A tryptophan on a helical stretch of a glycoside hydrolase was the landmark of this binding site, among loops rich in charged and polar residues. That enzyme was our target, and the binder was a helical miniprotein of 80 residues. Every structure and outcome here is a prediction, with no laboratory measurement of affinity to back it.

The target had this sequence: MPHRTAIRIRDPYVLAEHNDRFYYLYGTTDDNVWNGPATGFDVYRSRDLDNWEGPYPAFRPEPGFWADRHYWAPEVYSYNGRYYMFASFKSEHRRRGTQVLVAKGPLGPFEPLTGEPVTPREWECLDGTLHLDGNGSPWIVFCHEWLQVKDGKMCAMPLKEDLRRAAGKPVVLFSASEAPWTKAGQDGTVYVTDGPFLHRLADGGLLMLWSSSSRNGYAIGVARSESGSVTGPWTHDPEPLLPEEGGHGMLFRAFDGGLVLAMHAPNKQPNERAVFIRMEEKGGKLKPLRSGI

The binder started as: LTQEERNQIFKFLMEVYAQLEAAAPLGEWAKAYLLTVISEIMLPLLWNPNFTDEELIKGMRKFERAAQEYKEAVEEELRQ

Modelled complex:
């Protein structure tokens, strides 16, 4: 049973399953992240967030699955009595997109819900995450990648209630360069959007955690919806959520009721590990608990 | 390779990617492959500090072959 520090993983996502009182850890688990064939996604489970059972095969493609590479950032939701995975996929001949998969349980096996991604076919799209609005209606929030637009975009798009396809056109929420903490990439023109996660504050406010390059490396920023709606307008906190390097964050409630940030750190292969930080929500801000680091 | 040389390669690949996106709808299967090969070089140049010169050179050779395949696909369609 590996300890969390022995598990190499990027883009960690935790489902806290109350029915069996296990935490389920998903993420980018292939060794070959960028440069060749992908194999699937593994899942681990734990009662304490430190000692994990696994890996178990959450997803393995069947022959004929359209994607052969860049299996990234799976997220799993309990929705309408089943489990849905949102994950990024790409093939040699088709742009990256977020596809929805479905399973009967948190260990999978997850199988494609449809034959193709829900994100726009003509766009390179990354890290689609599910958001349920105030009416319970589903949205996907995702990145339109710097690869096509240089200044990466965060986008939102309504989904049909069955999660099988778009219910409307995407809207651009913001460009990465609008956040004061982001740093341009290689040629001074590329800004990255990565890893969105939506969090509803106790006061009803809506935050987005998201990642990009900063002066201190890969970091998590916070955007705030002025309307409380996923469509914004969005404003950016001036500094990353944490001063240390690490990103692709999501929040979950531990079984003791505490709020926990999951992220990976460092952002350097093969050293990436899941990191869990106890957080408090106070005055519309998220802060690490002093004893939880 | 120096960091400046890597940055020049990145910028070149960004320019090629944009030109392919704007190009006429010819050789589309091969164009899609070429776009993928380009992205597989650019992503680790941006995100992987352990991306070696040997891997980059290997990627650029793959790019060269993919570009030739695209050229041939376009020429074949134009011969129709």
């Amino acid at each position: 049973m590996p300890h969390r520090t022995a598990i190499r993983i990027r883009d960690p996502y935790v489902l806290a399953e109350h029915n069996d009182r296990f935490y389920y850890l998903y993420g980018t688990t292939d060794d070959n992240v960028w440069n060749g064939p992908a194999t699937g996604f593994d899942v681990y489970r734990s009662r304490d967030l430190d000692n994990w059972e696994g890996p178990y095969p959450a997803f393995r493609p069947e022959p004929g699955f359209w994607a052969d590479r860049h299996y990234w950032a799976p997220e799993v939701y309990s929705y309408n009595g089943r489990y849905y995975m949102f994950a990024s996929f790409k093939s040699e001949h088709r742009r990256r997109g977020t596809q929805v998969l479905v399973a009967k349980g948190p260990l999978g096996p997850f199988e494609p819900l449809t034959g193709e991604p829900v994100t726009p076919r003509e766009w390179e799209c990354l890290d689609g995450t599910l958001h349920l609005d105030g009416n319970g209606s589903p949205w996907i929030v995702f990145c339109h990648e710097w690869l096509q637009v240089k200044d990466g975009k965060m986008c939102a798009m309504p989904l049909k209630e069955d999660l099988r396809r778009a219910a409307g056109k995407p809207v651009v929420l913001f460009s990465a360069s609008e956040a004061p903490w982001t740093k341009a990439g290689q040629d001074g023109t590329v800004y990255v959007t990565d890893g969105p996660f939506l969090h509803r504050l106790a006061d009803g406010g809506l935050l987005m955690l998201w990642s990009s390059s900063s002066r201190n490396g890969y970091a998590i920023g916070v955007a705030r919806s002025e309307s409380g709606s996923v469509t914004g307008p969005w404003t950016h906190d001036p500094e990353p959520l944490l001063p240390e390097e690490g990103g692709h964050g999501m929040l979950f409630r531990a079984f003791d009721g505490g709020l926990v940030l999951a992220m990976h750190a460092p952002n350097k292969q093969p050293n990436e590990r899941a990191v869990f930080i106890r957080m408090e929500e106070k005055g519309g801000k998220l802060k690490p608990l002093r004893s939880g680091i | 390779l120096t960091q400046e040389e890597r940055n020049q390669i990145f910028k070149f690949l960004m320019e090629v990617y944009a030109q392919l996106e704007a190009a006429a709808p010819l050789g589309e299967w091969a164009k899609a492959y070429l776009l993928t090969v380009i992205s597989e070089i650019m992503l680790p140049l941006l995100w992987n500090p352990n991306f070696t010169d040997e891997e980059l050179i290997k990627g650029m050779r793959k790019f060269e072959r993919a570009a030739q395949e695209y050229k041939e696909a376009v020429e074949e369609e134009l011969r129709q």

In the starting model, the binder's first two helices gathered around that tryptophan, target Trp146, and the second also ran past target Arg69 and His93. Each step made one substitution in the best design so far, which we will call the parent.

The first step, Pro44 to Asn in the binder's second helix, left predicted binding about level. The proline had only grazed target Trp34 and Asn35, whereas the asparagine made a hydrogen bond to Asn35. Such a bond may do little more than replace one with water, and the parent kept its proline.

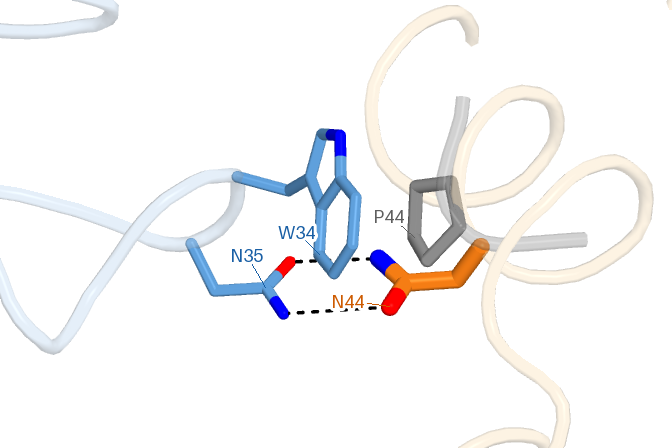
Binder Pro44 to Asn is shown beside target Trp34 and Asn35, with the old side chain in gray, the new one in orange and target residues in blue. Throughout, dashed lines are the polar contacts of just the one model drawn; the description keeps to bonds found in a majority of the models.

Glu40 to Gln, a turn earlier on that helix, was predicted to diminish binding greatly. The glutamate had formed a salt bridge with target Arg69, and the variant could not be placed on the target reliably. Glutamine has nearly the same shape but no charge, so the charge was probably what mattered. Glu40 stayed.

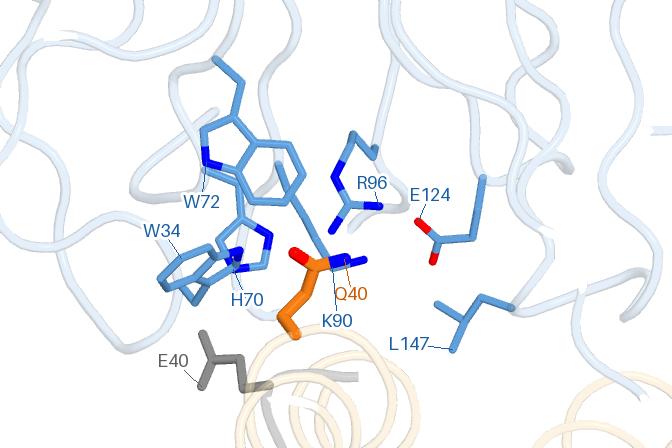
Binder Glu40 to Gln is overlaid on the parent's pose, near target Trp34, His70, Trp72 and Lys90.

Next came Met42 to Leu, also in the second helix, which underperformed badly in silico and was set aside. The methionine had rested against target Trp146; with leucine, the binding arrangement was too uncertain to interpret. Both are hydrophobic, but in this parent the shorter, branched leucine may have fitted less readily than flexible methionine.

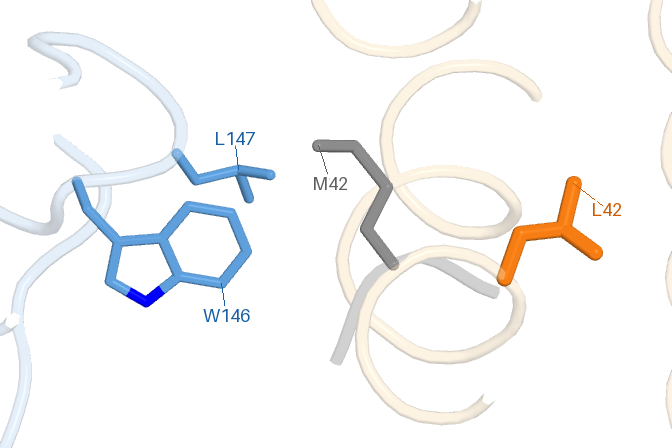
Binder Met42 to Leu is superimposed on the parent's pose, with target Trp146 and Leu147.

On the binder's first helix, Phe10 to His gave a far poorer predicted binder. The phenyl ring had lain against target Trp146, Asp187 and Val190, and the variant yielded no dependable model of the complex. Histidine's smaller, more polar ring was presumably a poor partner for the tryptophan and valine. The parent was unchanged.

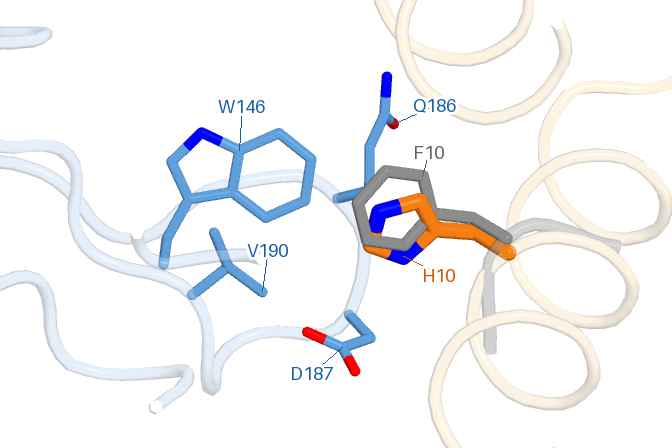
Binder Phe10 to His is laid over the parent's pose, among target Trp146, Gln186, Asp187 and Val190.

Back on the second helix, Thr36 to Trp was predicted to diminish binding sharply. The threonine had nestled against target Lys90 and Glu92 and hydrogen-bonded to the backbone of Ser91 and Glu92. The variant's placement was uncertain, but a bulky indole with no hydroxyl seemed ill suited to so close an approach to that loop. Threonine was retained.

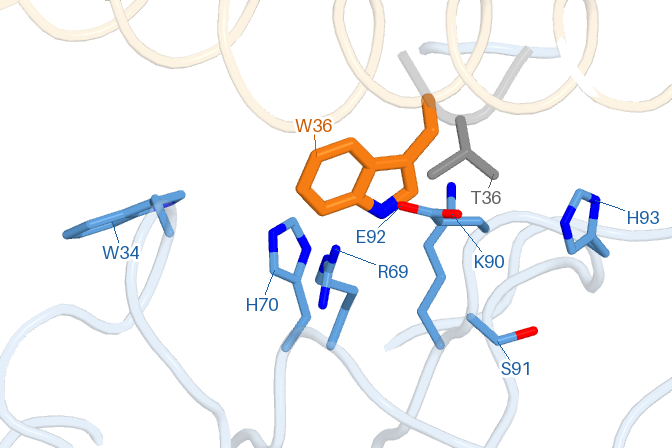
Binder Thr36 to Trp appears with target residues including Lys90, Ser91, Glu92 and His93.

Leu46 to Tyr, near the end of the second helix, outperformed the parent in silico by a wide margin. Leucine had contacted only target Trp146. Tyrosine kept that contact, extended to Val190 and Val192, and made a hydrogen bond to Ser213. A longer side chain with a polar tip apparently suited a hydrophobic patch with a serine at its edge.

Elsewhere, binder Phe10 picked up target Thr189, and binder Trp29 and Glu40 gained hydrogen bonds to target His93 and His70, respectively. Binder Lys62 also no longer sat near the like charge of target Arg69. Part of the benefit may therefore have come from better seating overall. The Tyr46 design became the parent.

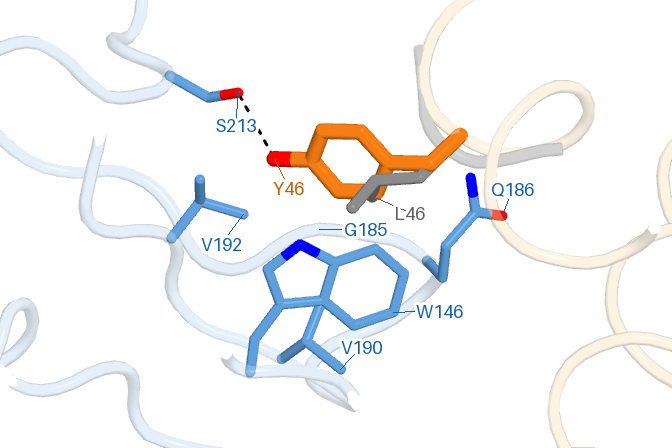
Binder Leu46 to Tyr is shown with target Trp146, Gly185, Gln186, Val190, Val192 and Ser213.

From this parent, Glu40 to Trp produced a much poorer predicted binder. The glutamate had held both its salt bridge to target Arg69 and the hydrogen bond to His70. Tryptophan leaned on target Arg69 and Glu92 but supplied neither polar interaction, and binder Phe10 lost touch with target Thr189. Bulk seemed unable to stand in for charge, and the substitution was dropped.

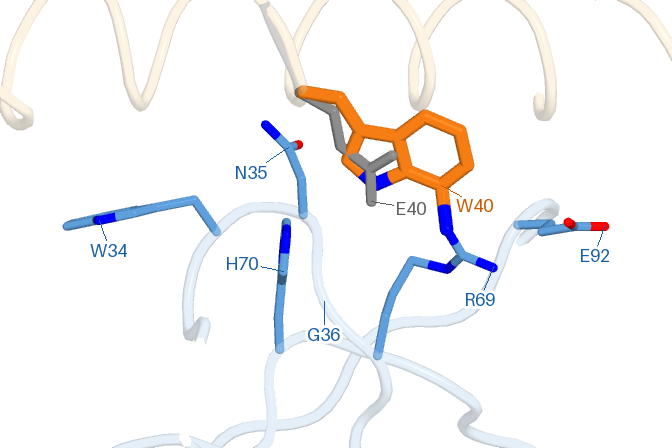
Binder Glu40 to Trp is drawn among target residues including Asn35, Arg69, His70 and Glu92.

Lys11 to Arg, in the first helix, performed about as well as the parent in silico. Lysine had skimmed the target loop around Asp187, while arginine formed a salt bridge with that aspartate and met Thr189. Binder Tyr46 added a contact with target Gly185, but binder Leu43 lost its contact with target Trp72. The gains and losses may have cancelled, or the new bridge may have been worth little in water. Lys11 remained.

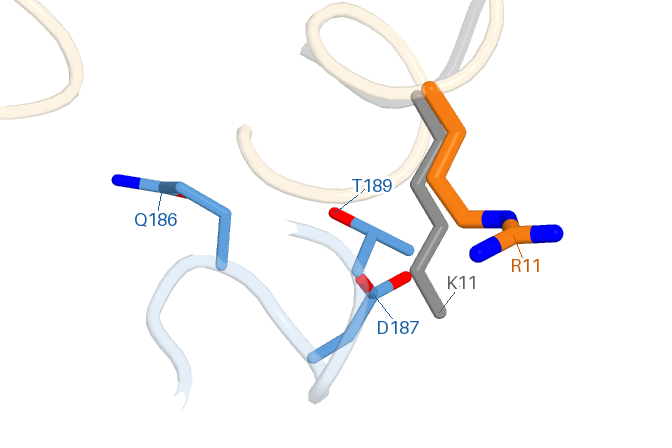
Binder Lys11 to Arg is seen beside target Gln186, Asp187 and Thr189.

The next step, Trp29 to Ile early in the second helix, was predicted to diminish binding substantially. Tryptophan had both pressed against target His93 and hydrogen-bonded to it. Isoleucine hardly reached the histidine, and the contact between binder Phe10 and target Thr189 disappeared too. The indole's broad face and capacity for hydrogen bonding likely secured this end of the helix, and the parent kept it.

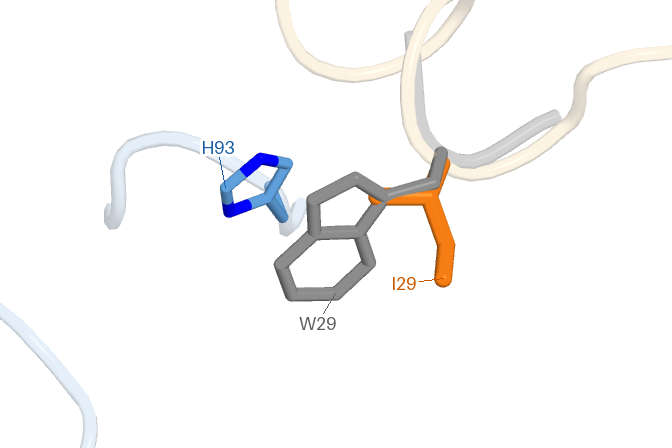
Binder Trp29 to Ile is shown next to target His93.

In the loop after the second helix, Pro49 to Trp made little difference to predicted binding. Proline had touched target Lys268, whereas tryptophan lay against target Arg10 and Trp34. Binder Tyr46 gained target Gly185, while binder Phe10 lost target Thr189 and binder Glu40 lost a backbone hydrogen bond to target Asn35. It looked like an even exchange, and it was not carried forward.

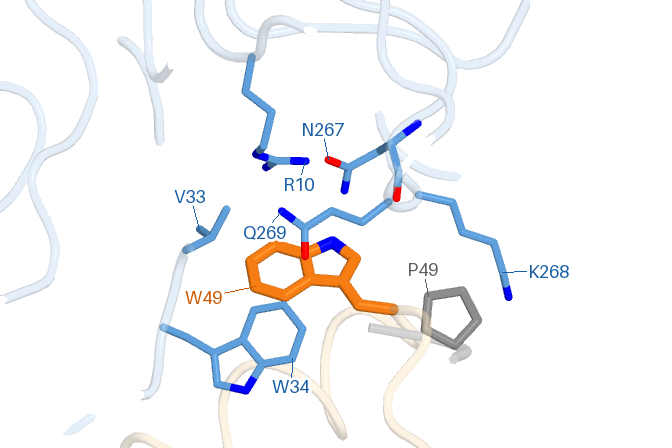
Binder Pro49 to Trp appears with target residues including Arg10, Trp34 and Lys268.

One position along that loop, Asn50 to Gln gave a comparable predicted binder. Either amide hydrogen-bonded to the backbone of target Gln269, so the extra length apparently neither helped nor hindered. The parent kept Asn50.

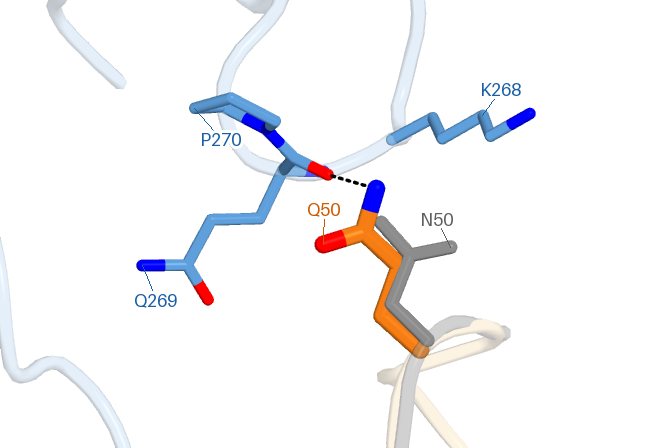
Binder Asn50 to Gln is drawn alongside target Lys268, Gln269 and Pro270.

Met42 to Leu, now made in the Tyr46 parent, was predicted to boost binding. In this parent the methionine had contacted target Leu147 rather than Trp146. Leucine engaged both, and binder Met14 also came against target Leu147. This variant became the parent.

Recall that the same substitution had fared very poorly earlier. The two backgrounds differed only at binder position 46, so the effect of leucine depended on that neighbour, one helical turn away. Perhaps tyrosine seated the helix in a way that suited a branched side chain, although the uncertain earlier model left the mechanism open.

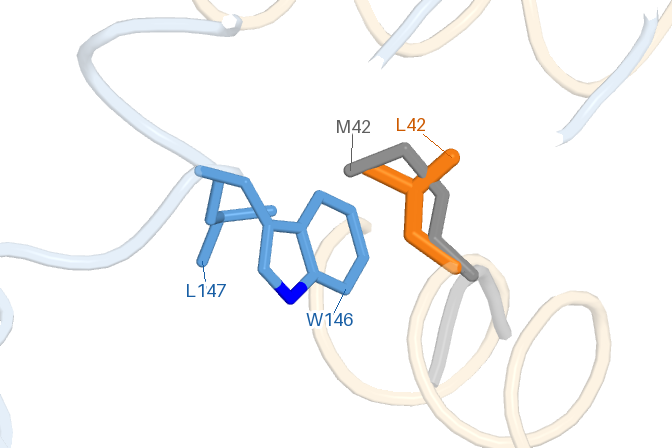
Binder Met42 to Leu is shown with target Trp146 and Leu147.

With Leu42 and Tyr46 in place, Phe10 to Ser underperformed severely in silico. Phenylalanine had contacted target Trp146, Gln186, Thr189 and Val190, while serine found no lasting partner and the binder shifted. Along the first helix, binder Asn7, Met14 and Glu21 lost their packing against target Asp187, Leu147 and Gln148, respectively. Together with the histidine result, this suggested that a large nonpolar ring held that helix in position. Phe10 stayed.

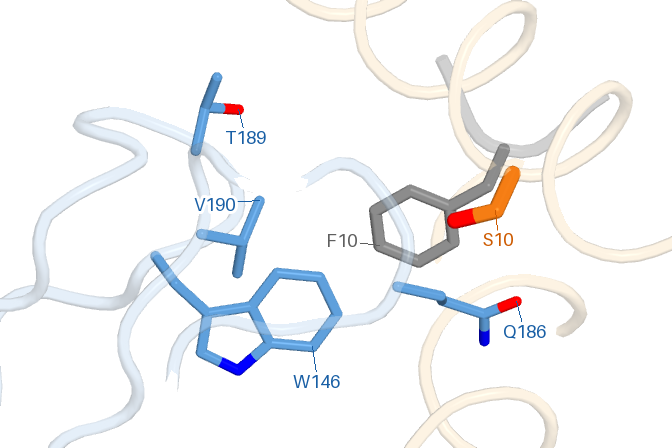
Binder Phe10 to Ser is seen among target Trp146, Gln186, Thr189 and Val190.

Glu40 to Tyr, in the second helix, gave a far poorer predicted binder and was not kept. Glutamate had lain against target Asn35, Arg69 and His70, with its salt bridge and hydrogen bond intact, and no trustworthy arrangement emerged for the tyrosine variant. Like glutamine and tryptophan, tyrosine is neutral, which again pointed to a need for negative charge beside the target's arginine.

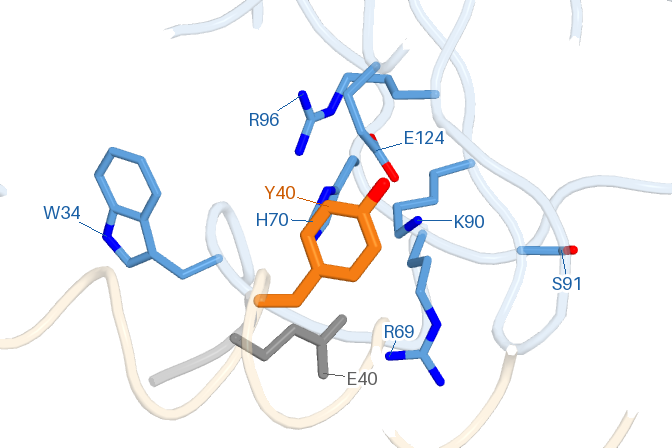
Binder Glu40 to Tyr is overlaid on the parent's pose, near target Trp34, Arg69, His70 and Lys90.

The best design of the series thus carried Leu46 to Tyr and Met42 to Leu. It far outperformed the start in silico, and its interface was modelled with confidence.

Its sequence was: LTQEERNQIFKFLMEVYAQLEAAAPLGEWAKAYLLTVISEILLPLYWNPNFTDEELIKGMRKFERAAQEYKEAVEEELRQ

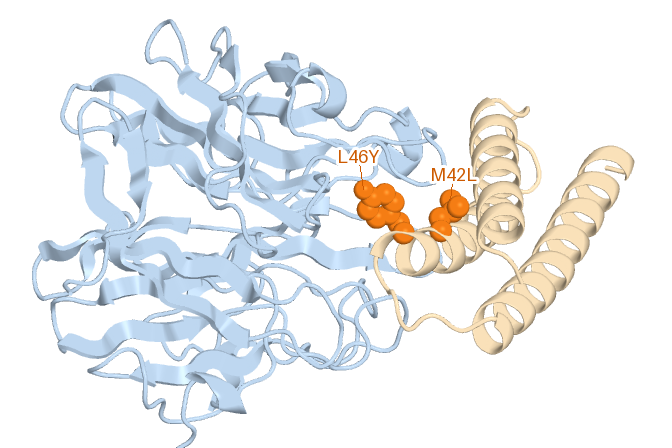
The whole final complex is shown with the target in pale blue, the binder in pale orange and the substituted side chains, Leu42 and Tyr46, as orange spheres.

So what did this target want from a binder? The predictions favored a hydrophobic cluster around target Trp146: phenylalanine at binder position 10, tyrosine at 46 reaching target Ser213, and leucine at 42 provided that tyrosine was present. Binder Met14 and Leu43 completed the cluster, though neither was varied. Along the target's polar loops, the predictions favored an acidic Glu40 facing target Arg69 and His70, a small hydrogen-bonding Thr36 against target Lys90 and Glu92, and a broad aromatic Trp29 on target His93.

Binder positions 11, 44, 49 and 50 tolerated the substitutions tried, without clear gain. The things to avoid, by these predictions, were a neutral residue at 40, a smaller polar one at 10, great bulk at 36, and a shorter aliphatic side chain in place of the indole at 29.